# Redesigning a minibinder for small ribosomal subunit protein uS8

The target is small ribosomal subunit protein uS8 from the Microgenomates group.

Target sequence: MNYQVSDFVTRIKNASLAKRKKVLMPFSRINKSIGEILVKENFLKELKEEIVEDRKFLSAYIRYEKREPIFNDALIVSKPSLRVYTKAKDVFKLRGIGVSIFSTSKGIMTDKEAKKEGVGGELLFKIW

Starting binder: DKYKELVKIFEKLVEEIKEGKPLENIKKNVELLKRLAKELNKKAYLKLANIFEVLPVVLPYIKDKKLLEEVKKEFIEKGEKVLKKIKQ

In silico complex, binder last:
Amino acid sequence: MNYQVSDFVTRIKNASLAKRKKVLMPFSRINKSIGEILVKENFLKELKEEIVEDRKFLSAYIRYEKREPIFNDALIVSKPSLRVYTKAKDVFKLRGIGVSIFSTSKGIMTDKEAKKEGVGGELLFKIW
Amino acid sequence: DKYKELVKIFEKLVEEIKEGKPLENIKKNVELLKRLAKELNKKAYLKLANIFEVLPVVLPYIKDKKLLEEVKKEFIEKGEKVLKKIKQ
Repeated sequence: MNYQVSDFVTRIKNASLAKRKKVLMPFSRINKSIGEILVKENFLKELKEEIVEDRKFLSAYIRYEKREPIFNDALIVSKPSLRVYTKAKDVFKLRGIGVSIFSTSKGIMTDKEAKKEGVGGELLFKIW
Repeated sequence: DKYKELVKIFEKLVEEIKEGKPLENIKKNVELLKRLAKELNKKAYLKLANIFEVLPVVLPYIKDKKLLEEVKKEFIEKGEKVLKKIKQ
């Protein structure tokens, strides 16, 4: 997976630790897909597209509950030095405590969605 | 005491990883770790479980023996660091 995904996840982690309201990123289709999933999975409050000086940005709003971020931590799994591809049968082993994000032939999705679709893919990161 | 059980499972898991035990052994102890971490339901225990949940999925896809040992070392170090914070 490319650097922009790990950068986005890291910025969300850092912003959550600093108790910031939002994170601003240059737009990418991959990060838009990831952000939309994180809203659906309740880690982000919302995701907005903003235009600043004719350039497109993503504004990801951190979700808080009782003054604590819902986001706790992340593990970046796929790196330039190690790309982790998982067969569909092995995705089922990721049941439990967090949300794993995959890049598949059917798009960016969670472990639950990949299981439902019967696909494997590149395991990008895990968030909880 | 579930904390002591979790520590024992983690230490067993580290031993199995270092000794190159079959993947089935690692999977079994990862599932026990996850269950105990859910019951304890605190950030550090859940972090430990989330990290190690990935290990049995990653290991079978690493063919390079040098890279395999580096990944094993990385996961063990991450787990030990988390556990050290729990003991404090």

All structures and binding effects here come from computation, and none has been tested at the bench.

## The binder's helix 3 beside the target's L75

The first variant makes the substitution I51K in helix 3, where isoleucine grazes the target's L75. Computed binding goes down, so the starting design remains the incumbent, the best design so far. The pose shifts, and K51 lies against the target's W128, forming a salt bridge with D73 but also approaching K13. Repulsion from that lysine may offset the bridge.

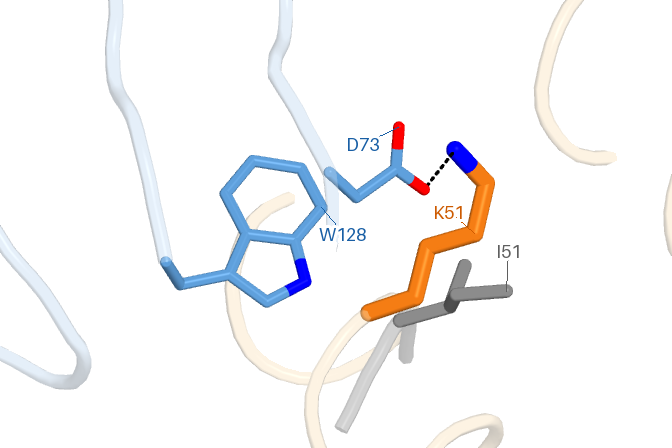
I51K near the target's D73 and W128, with the old binder overlaid on the new pose, the old side chain gray, the new one orange and target residues blue. Here and below, any dashes link polar atoms that lie close in one sampled model; only those that persist from model to model count as bonds in the text.

Next come I51N, E53Y and K78P together. I51 and helix 4's K78 touch the target's L75, while E53 rests on L94 and pairs with K126. Predicted binding falls sharply, and no reliable pose emerges. Losing a salt bridge and putting proline in a helix are both plausible causes.

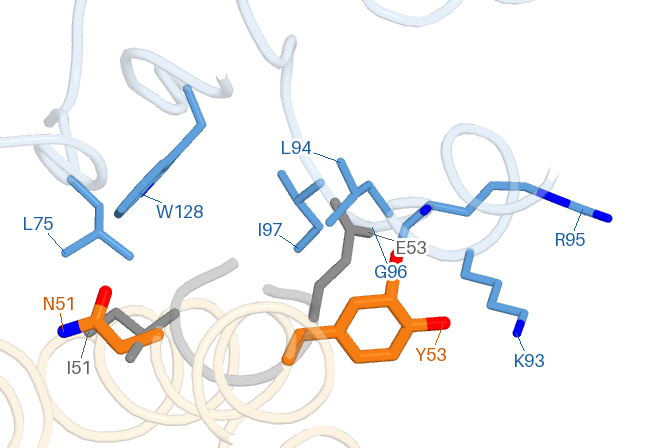
E53Y and I51N, with the target's L75, K93 through I97, and W128.

## Helix 2 and the target's K93

K27E reverses a charge in helix 2, where the binder's lysine sits near the target's K93. The substitution is predicted to improve binding greatly, and this variant becomes the incumbent. E27 packs against K93 and forms a salt bridge, so repulsion has probably become attraction. The binder's N50, E53 and V57 also gain hydrogen bonds, to the target's I97, R95 and T86 respectively.

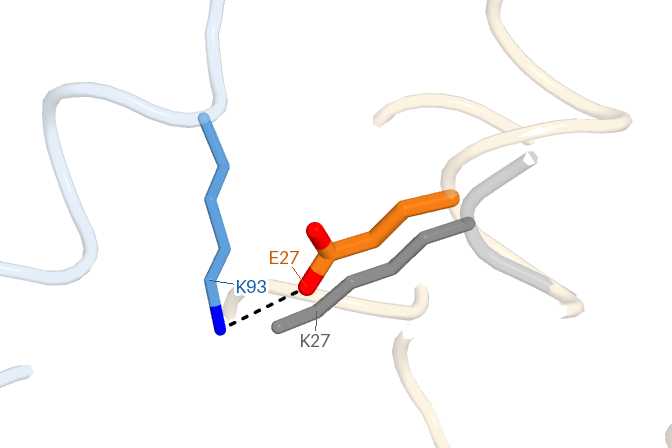
K27E beside the target's K93.

E27P, K43A and E74Q replace the glutamate paired with the target's K93, a helix 3 lysine resting on N72, and a helix 4 glutamate paired with K79. The set is predicted to impair binding. P27 lies against the target's R95, A43 hardly reaches N72, and Q74 hydrogen-bonds to K79. The loss of the salt bridges is a likely cost.

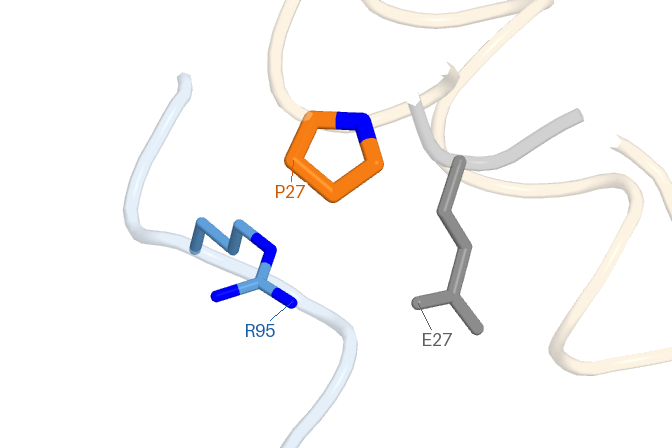
E27P and the target's R95, with the old binder overlaid on the new pose.

Another variant combines E27V, K47D and V57R. E27 pairs with the target's K93; in helix 3, K47 pairs with D73 and leans on W128, while V57 sits on T86 and L94. Computed binding drops steeply. V27 makes no lasting contact, R57 only skims the surface, and D47 hydrogen-bonds to the target's W128 but brings its negative charge near D73. Poorer charge matching probably contributes.

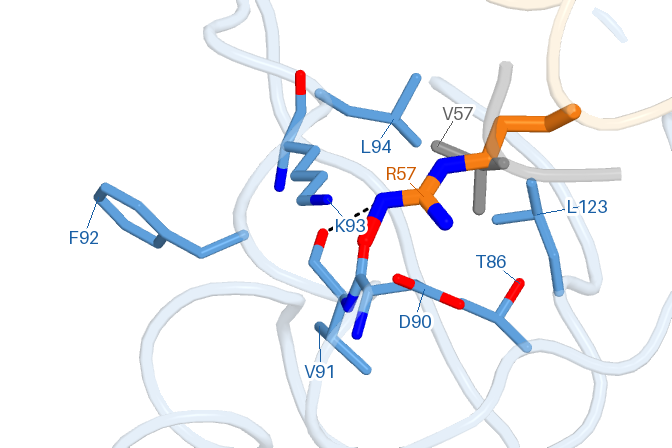
V57R among the target's T86, D90 through L94, and L123.

## Helices 3 and 4 and the loop between them

P56V replaces a helix 3 proline that brushes the target's K93. Predicted binding holds about level, and the incumbent stays. V56 has no steady contact, suggesting that this position contributes little directly.

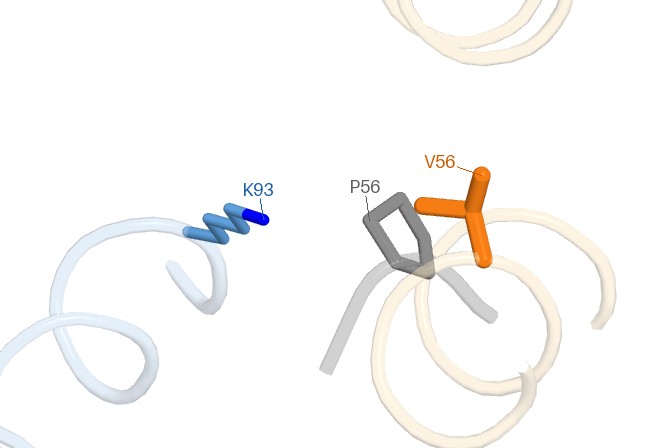
P56V near the target's K93.

K47H, V58K and L67M alter the partner of the target's D73, a helix 3 valine grazing V77, V84 and L123, and a helix 4 leucine on L82. Computed binding goes down. H47 hydrogen-bonds to the target's W128 but loses the salt bridge, and M67 touches S81 and L82. K58 bonds to the target's V77 backbone, yet carries charge into a nonpolar patch near K79. Either lost attraction or added repulsion could be responsible.

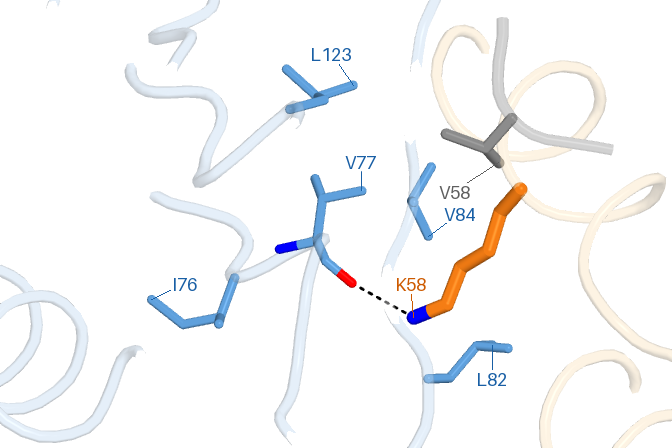
V58K with the target's I76, V77, L82, V84 and L123.

F75Y adds a hydroxyl to a helix 4 ring that packs against the target's L75. There is no appreciable change in predicted binding, and the variant is set aside. Tyrosine keeps the contact, so either ring seems acceptable.

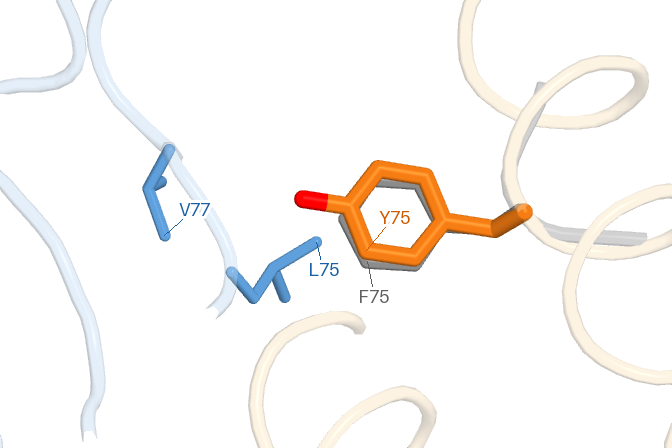
F75Y beside the target's L75 and V77.

In the loop after helix 3, I62V shortens a side chain resting on the target's L82. Computed binding stays much the same, leaving the incumbent in place. Valine still reaches L82, which may be why the extra carbon is dispensable.

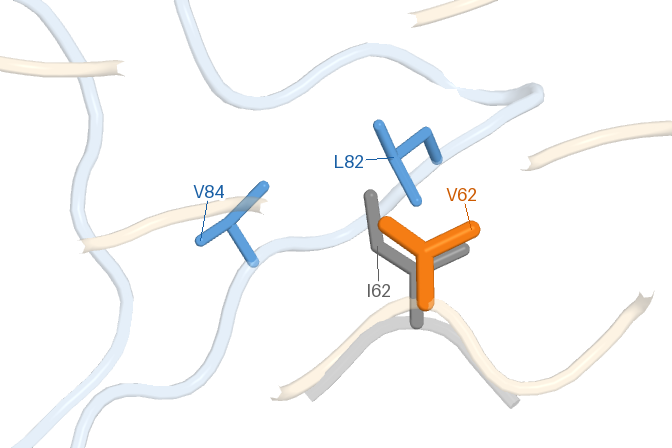
I62V with the target's L82 and V84.

P56T puts a polar residue in place of the proline brushing the target's K93. Predicted binding is essentially unchanged, and the incumbent is kept. Like valine, threonine finds no stable partner here.

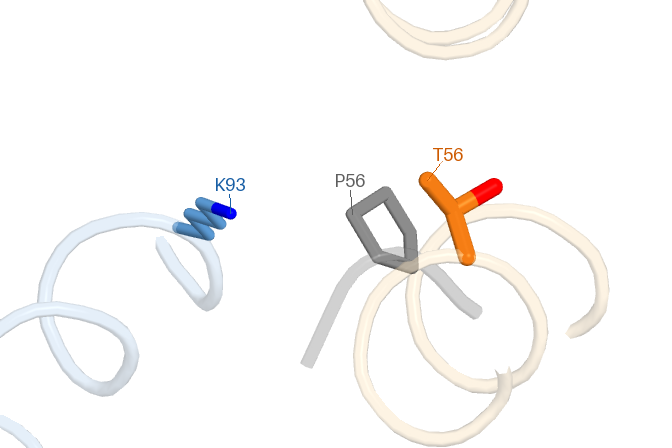
P56T near the target's K93.

## Around the target's I97, K126 and W128

E27R, N50R and K78F change the partner of the target's K93, a helix 3 asparagine, and the lysine on L75. That asparagine hydrogen-bonds to the target's I97 backbone and K126, and packs against W128. The combination is predicted to impair binding severely, and the pose is too uncertain to read. Arginines placed near the target's lysines may be repelled.

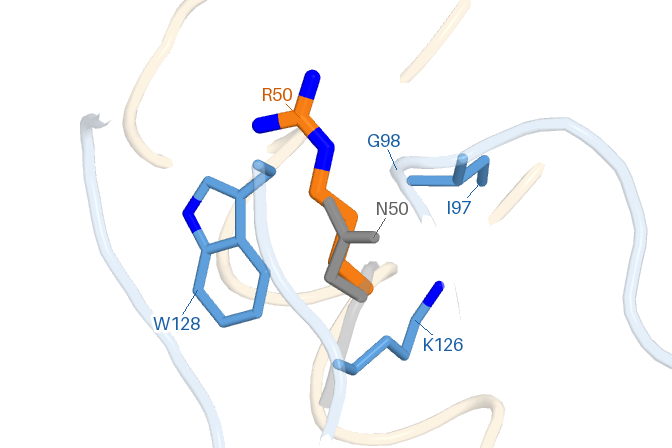
N50R with the target's I97, G98, K126 and W128.

L6F in helix 1 and L46I in helix 3 are tried along with P56V. Neither leucine contacts the target consistently, and the proline just reaches its K93. Computed binding goes up, and all three substitutions enter the incumbent. I46 packs against the target's I97 and W128, while F6 and V56 make no steady contact. Since P56V alone was neutral, the new nonpolar packing is a reasonable explanation, but L46I is never tested separately.

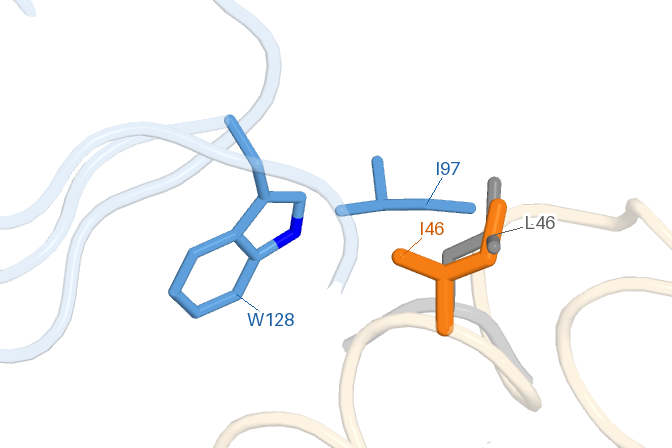
L46I beside the target's I97 and W128.

N50Y, Y61M and K78M follow. N50 bonds to the target's I97 and K126, and K78 rests on L75. Y61, at the end of helix 3, covers the target's V84 through K87 and hydrogen-bonds to D90 and the K87 backbone. A large fall in binding is predicted. Y50 keeps the I97 bond but loses K126, M61 touches T86 and D90 without hydrogen bonds, and M78 stays on L75. The binder's E53 also loses its L94 packing and G96 backbone bond, so disruption around positions 50 and 53 may matter.

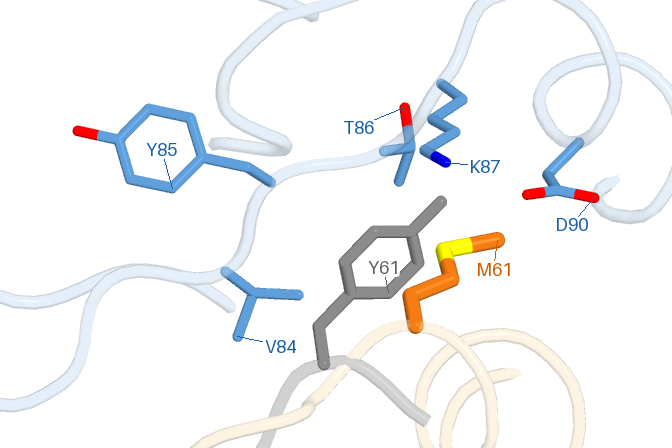
Y61M with the target's V84 through K87 and D90.

## Along the target's V84 to G96

E31D shortens a helix 2 glutamate paired with the target's R95. With it come E53P, replacing a residue that holds L94, the G96 backbone and K126, and V57L, enlarging one on L94. Computed binding goes down markedly. D31 loses its partner and P53 merely grazes the target's K93 and L94, though L57 spreads over T86, D90, K93 and L94. Broader packing apparently cannot offset the lost salt bridges and a proline that may distort helix 3.

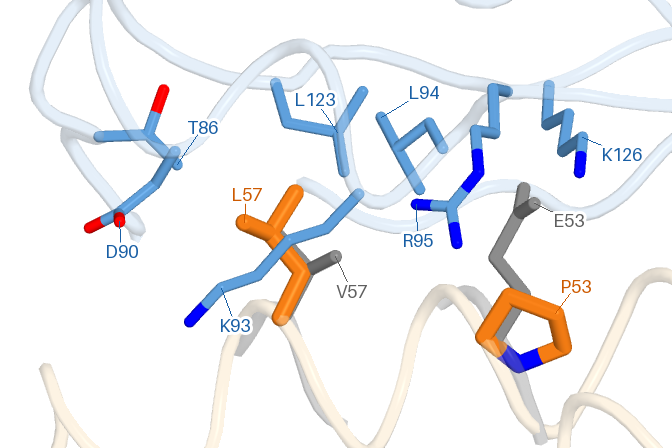
V57L and E53P with the target's T86, D90, K93 through R95, L123 and K126.

Y61A, L67E and F75Y replace the tyrosine bonded to the target's K87 and D90, a leucine skimming S81 and L82, and a phenylalanine skimming L75. They are predicted to improve binding, and the incumbent takes all three. A61 only brushes the target's V84 and Y85, E67 packs against L82, and Y75 lightly touches L75 and V77. The binder's E27 and V57 regain packing on K93 and T86, respectively. These contacts do not clearly explain the gain, but Y61's hydrogen bonds are evidently not essential.

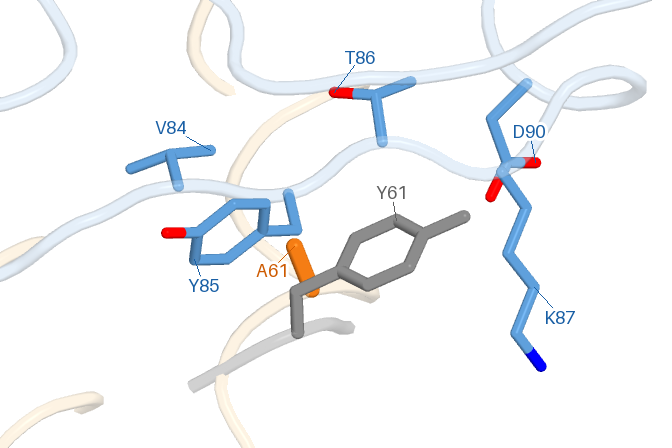
Y61A with the target's V84 through K87 and D90.

E53D, V54I and A61N all lie in helix 3. E53 holds the target's L94, K126 and the R95 and G96 backbone; V54 packs against L75, V77 and K126; A61 brushes V84 and Y85. Predicted binding declines. I54 keeps valine's contacts, and N61 restores hydrogen bonds to the target's K87 and D90. D53 keeps only the K126 salt bridge, suggesting that glutamate's length matters as well as its charge.

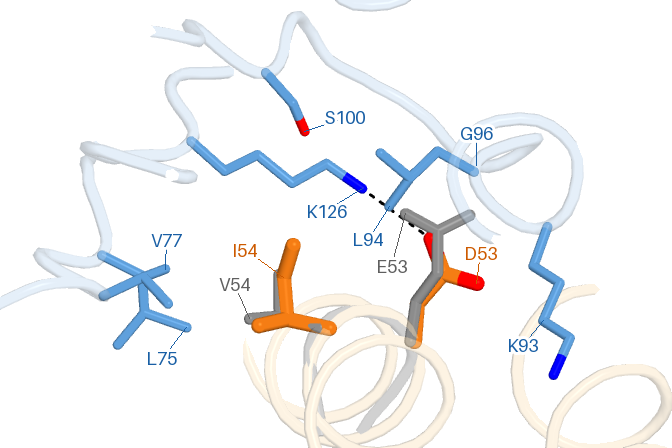
V54I and E53D with the target's L75, V77, K93, L94, G96, S100 and K126.

K47W, V54Q and K78I change the lysine paired with the target's D73, the valine on L75, V77 and K126, and the lysine on L75. Computed binding plunges, with no dependable pose. Removing a salt bridge and putting a polar amide on nonpolar residues could both contribute.

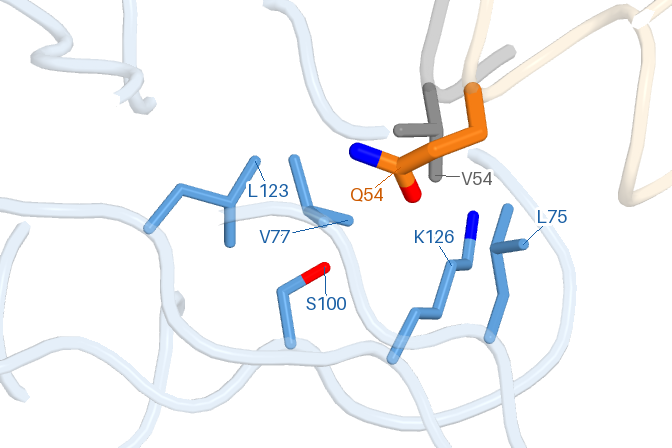
V54Q with the target's L75, V77, S100, L123 and K126.

## What the target asks of a binder

The best design carries L6F, K27E, L46I, P56V, Y61A, L67E and F75Y. Its interface is modelled with confidence, and it is predicted to bind far better than the start.

Final binder: DKYKEFVKIFEKLVEEIKEGKPLENIEKNVELLKRLAKELNKKAYIKLANIFEVLVVVLPAIKDKKELEEVKKEYIEKGEKVLKKIKQ

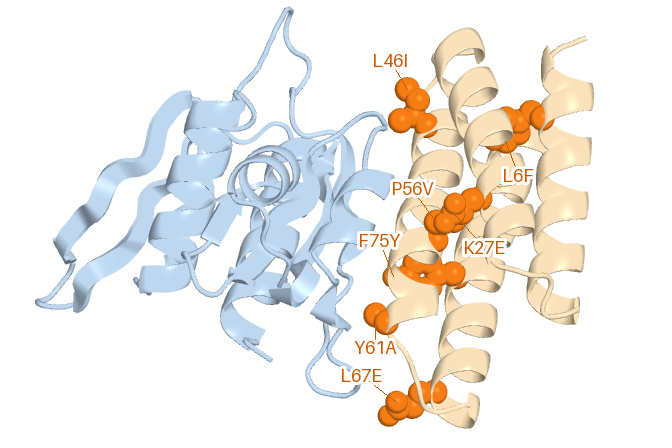
The final complex, with the target pale blue, the binder pale orange and side chains that differ from the start as orange spheres.

The predictions favor matched charges, most clearly glutamate at binder position 27 opposite the target's K93. The binder's E31, K47 and E74 pair with the target's R95, D73 and K79, though their value is inferred from combined substitutions.

In helix 3, the predictions favor asparagine at 50 and glutamate at 53, which both engage the target's K126 and the backbone between R95 and I97. Compact nonpolar side chains appear to suit the surrounding surface: binder I46 on the target's I97, V54 on L75 and V77, V57 on T86 and L94, and V58 on V84. Binder positions 56, 62 and 75 tolerate the single substitutions tried, and 61 can be small.

The predictions argue against lysine at binder positions 27 and 51. With less certainty, they also disfavor like charges facing each other elsewhere, bulky residues at 50, shortened glutamates at 31 or 53, and new prolines at helical contact positions.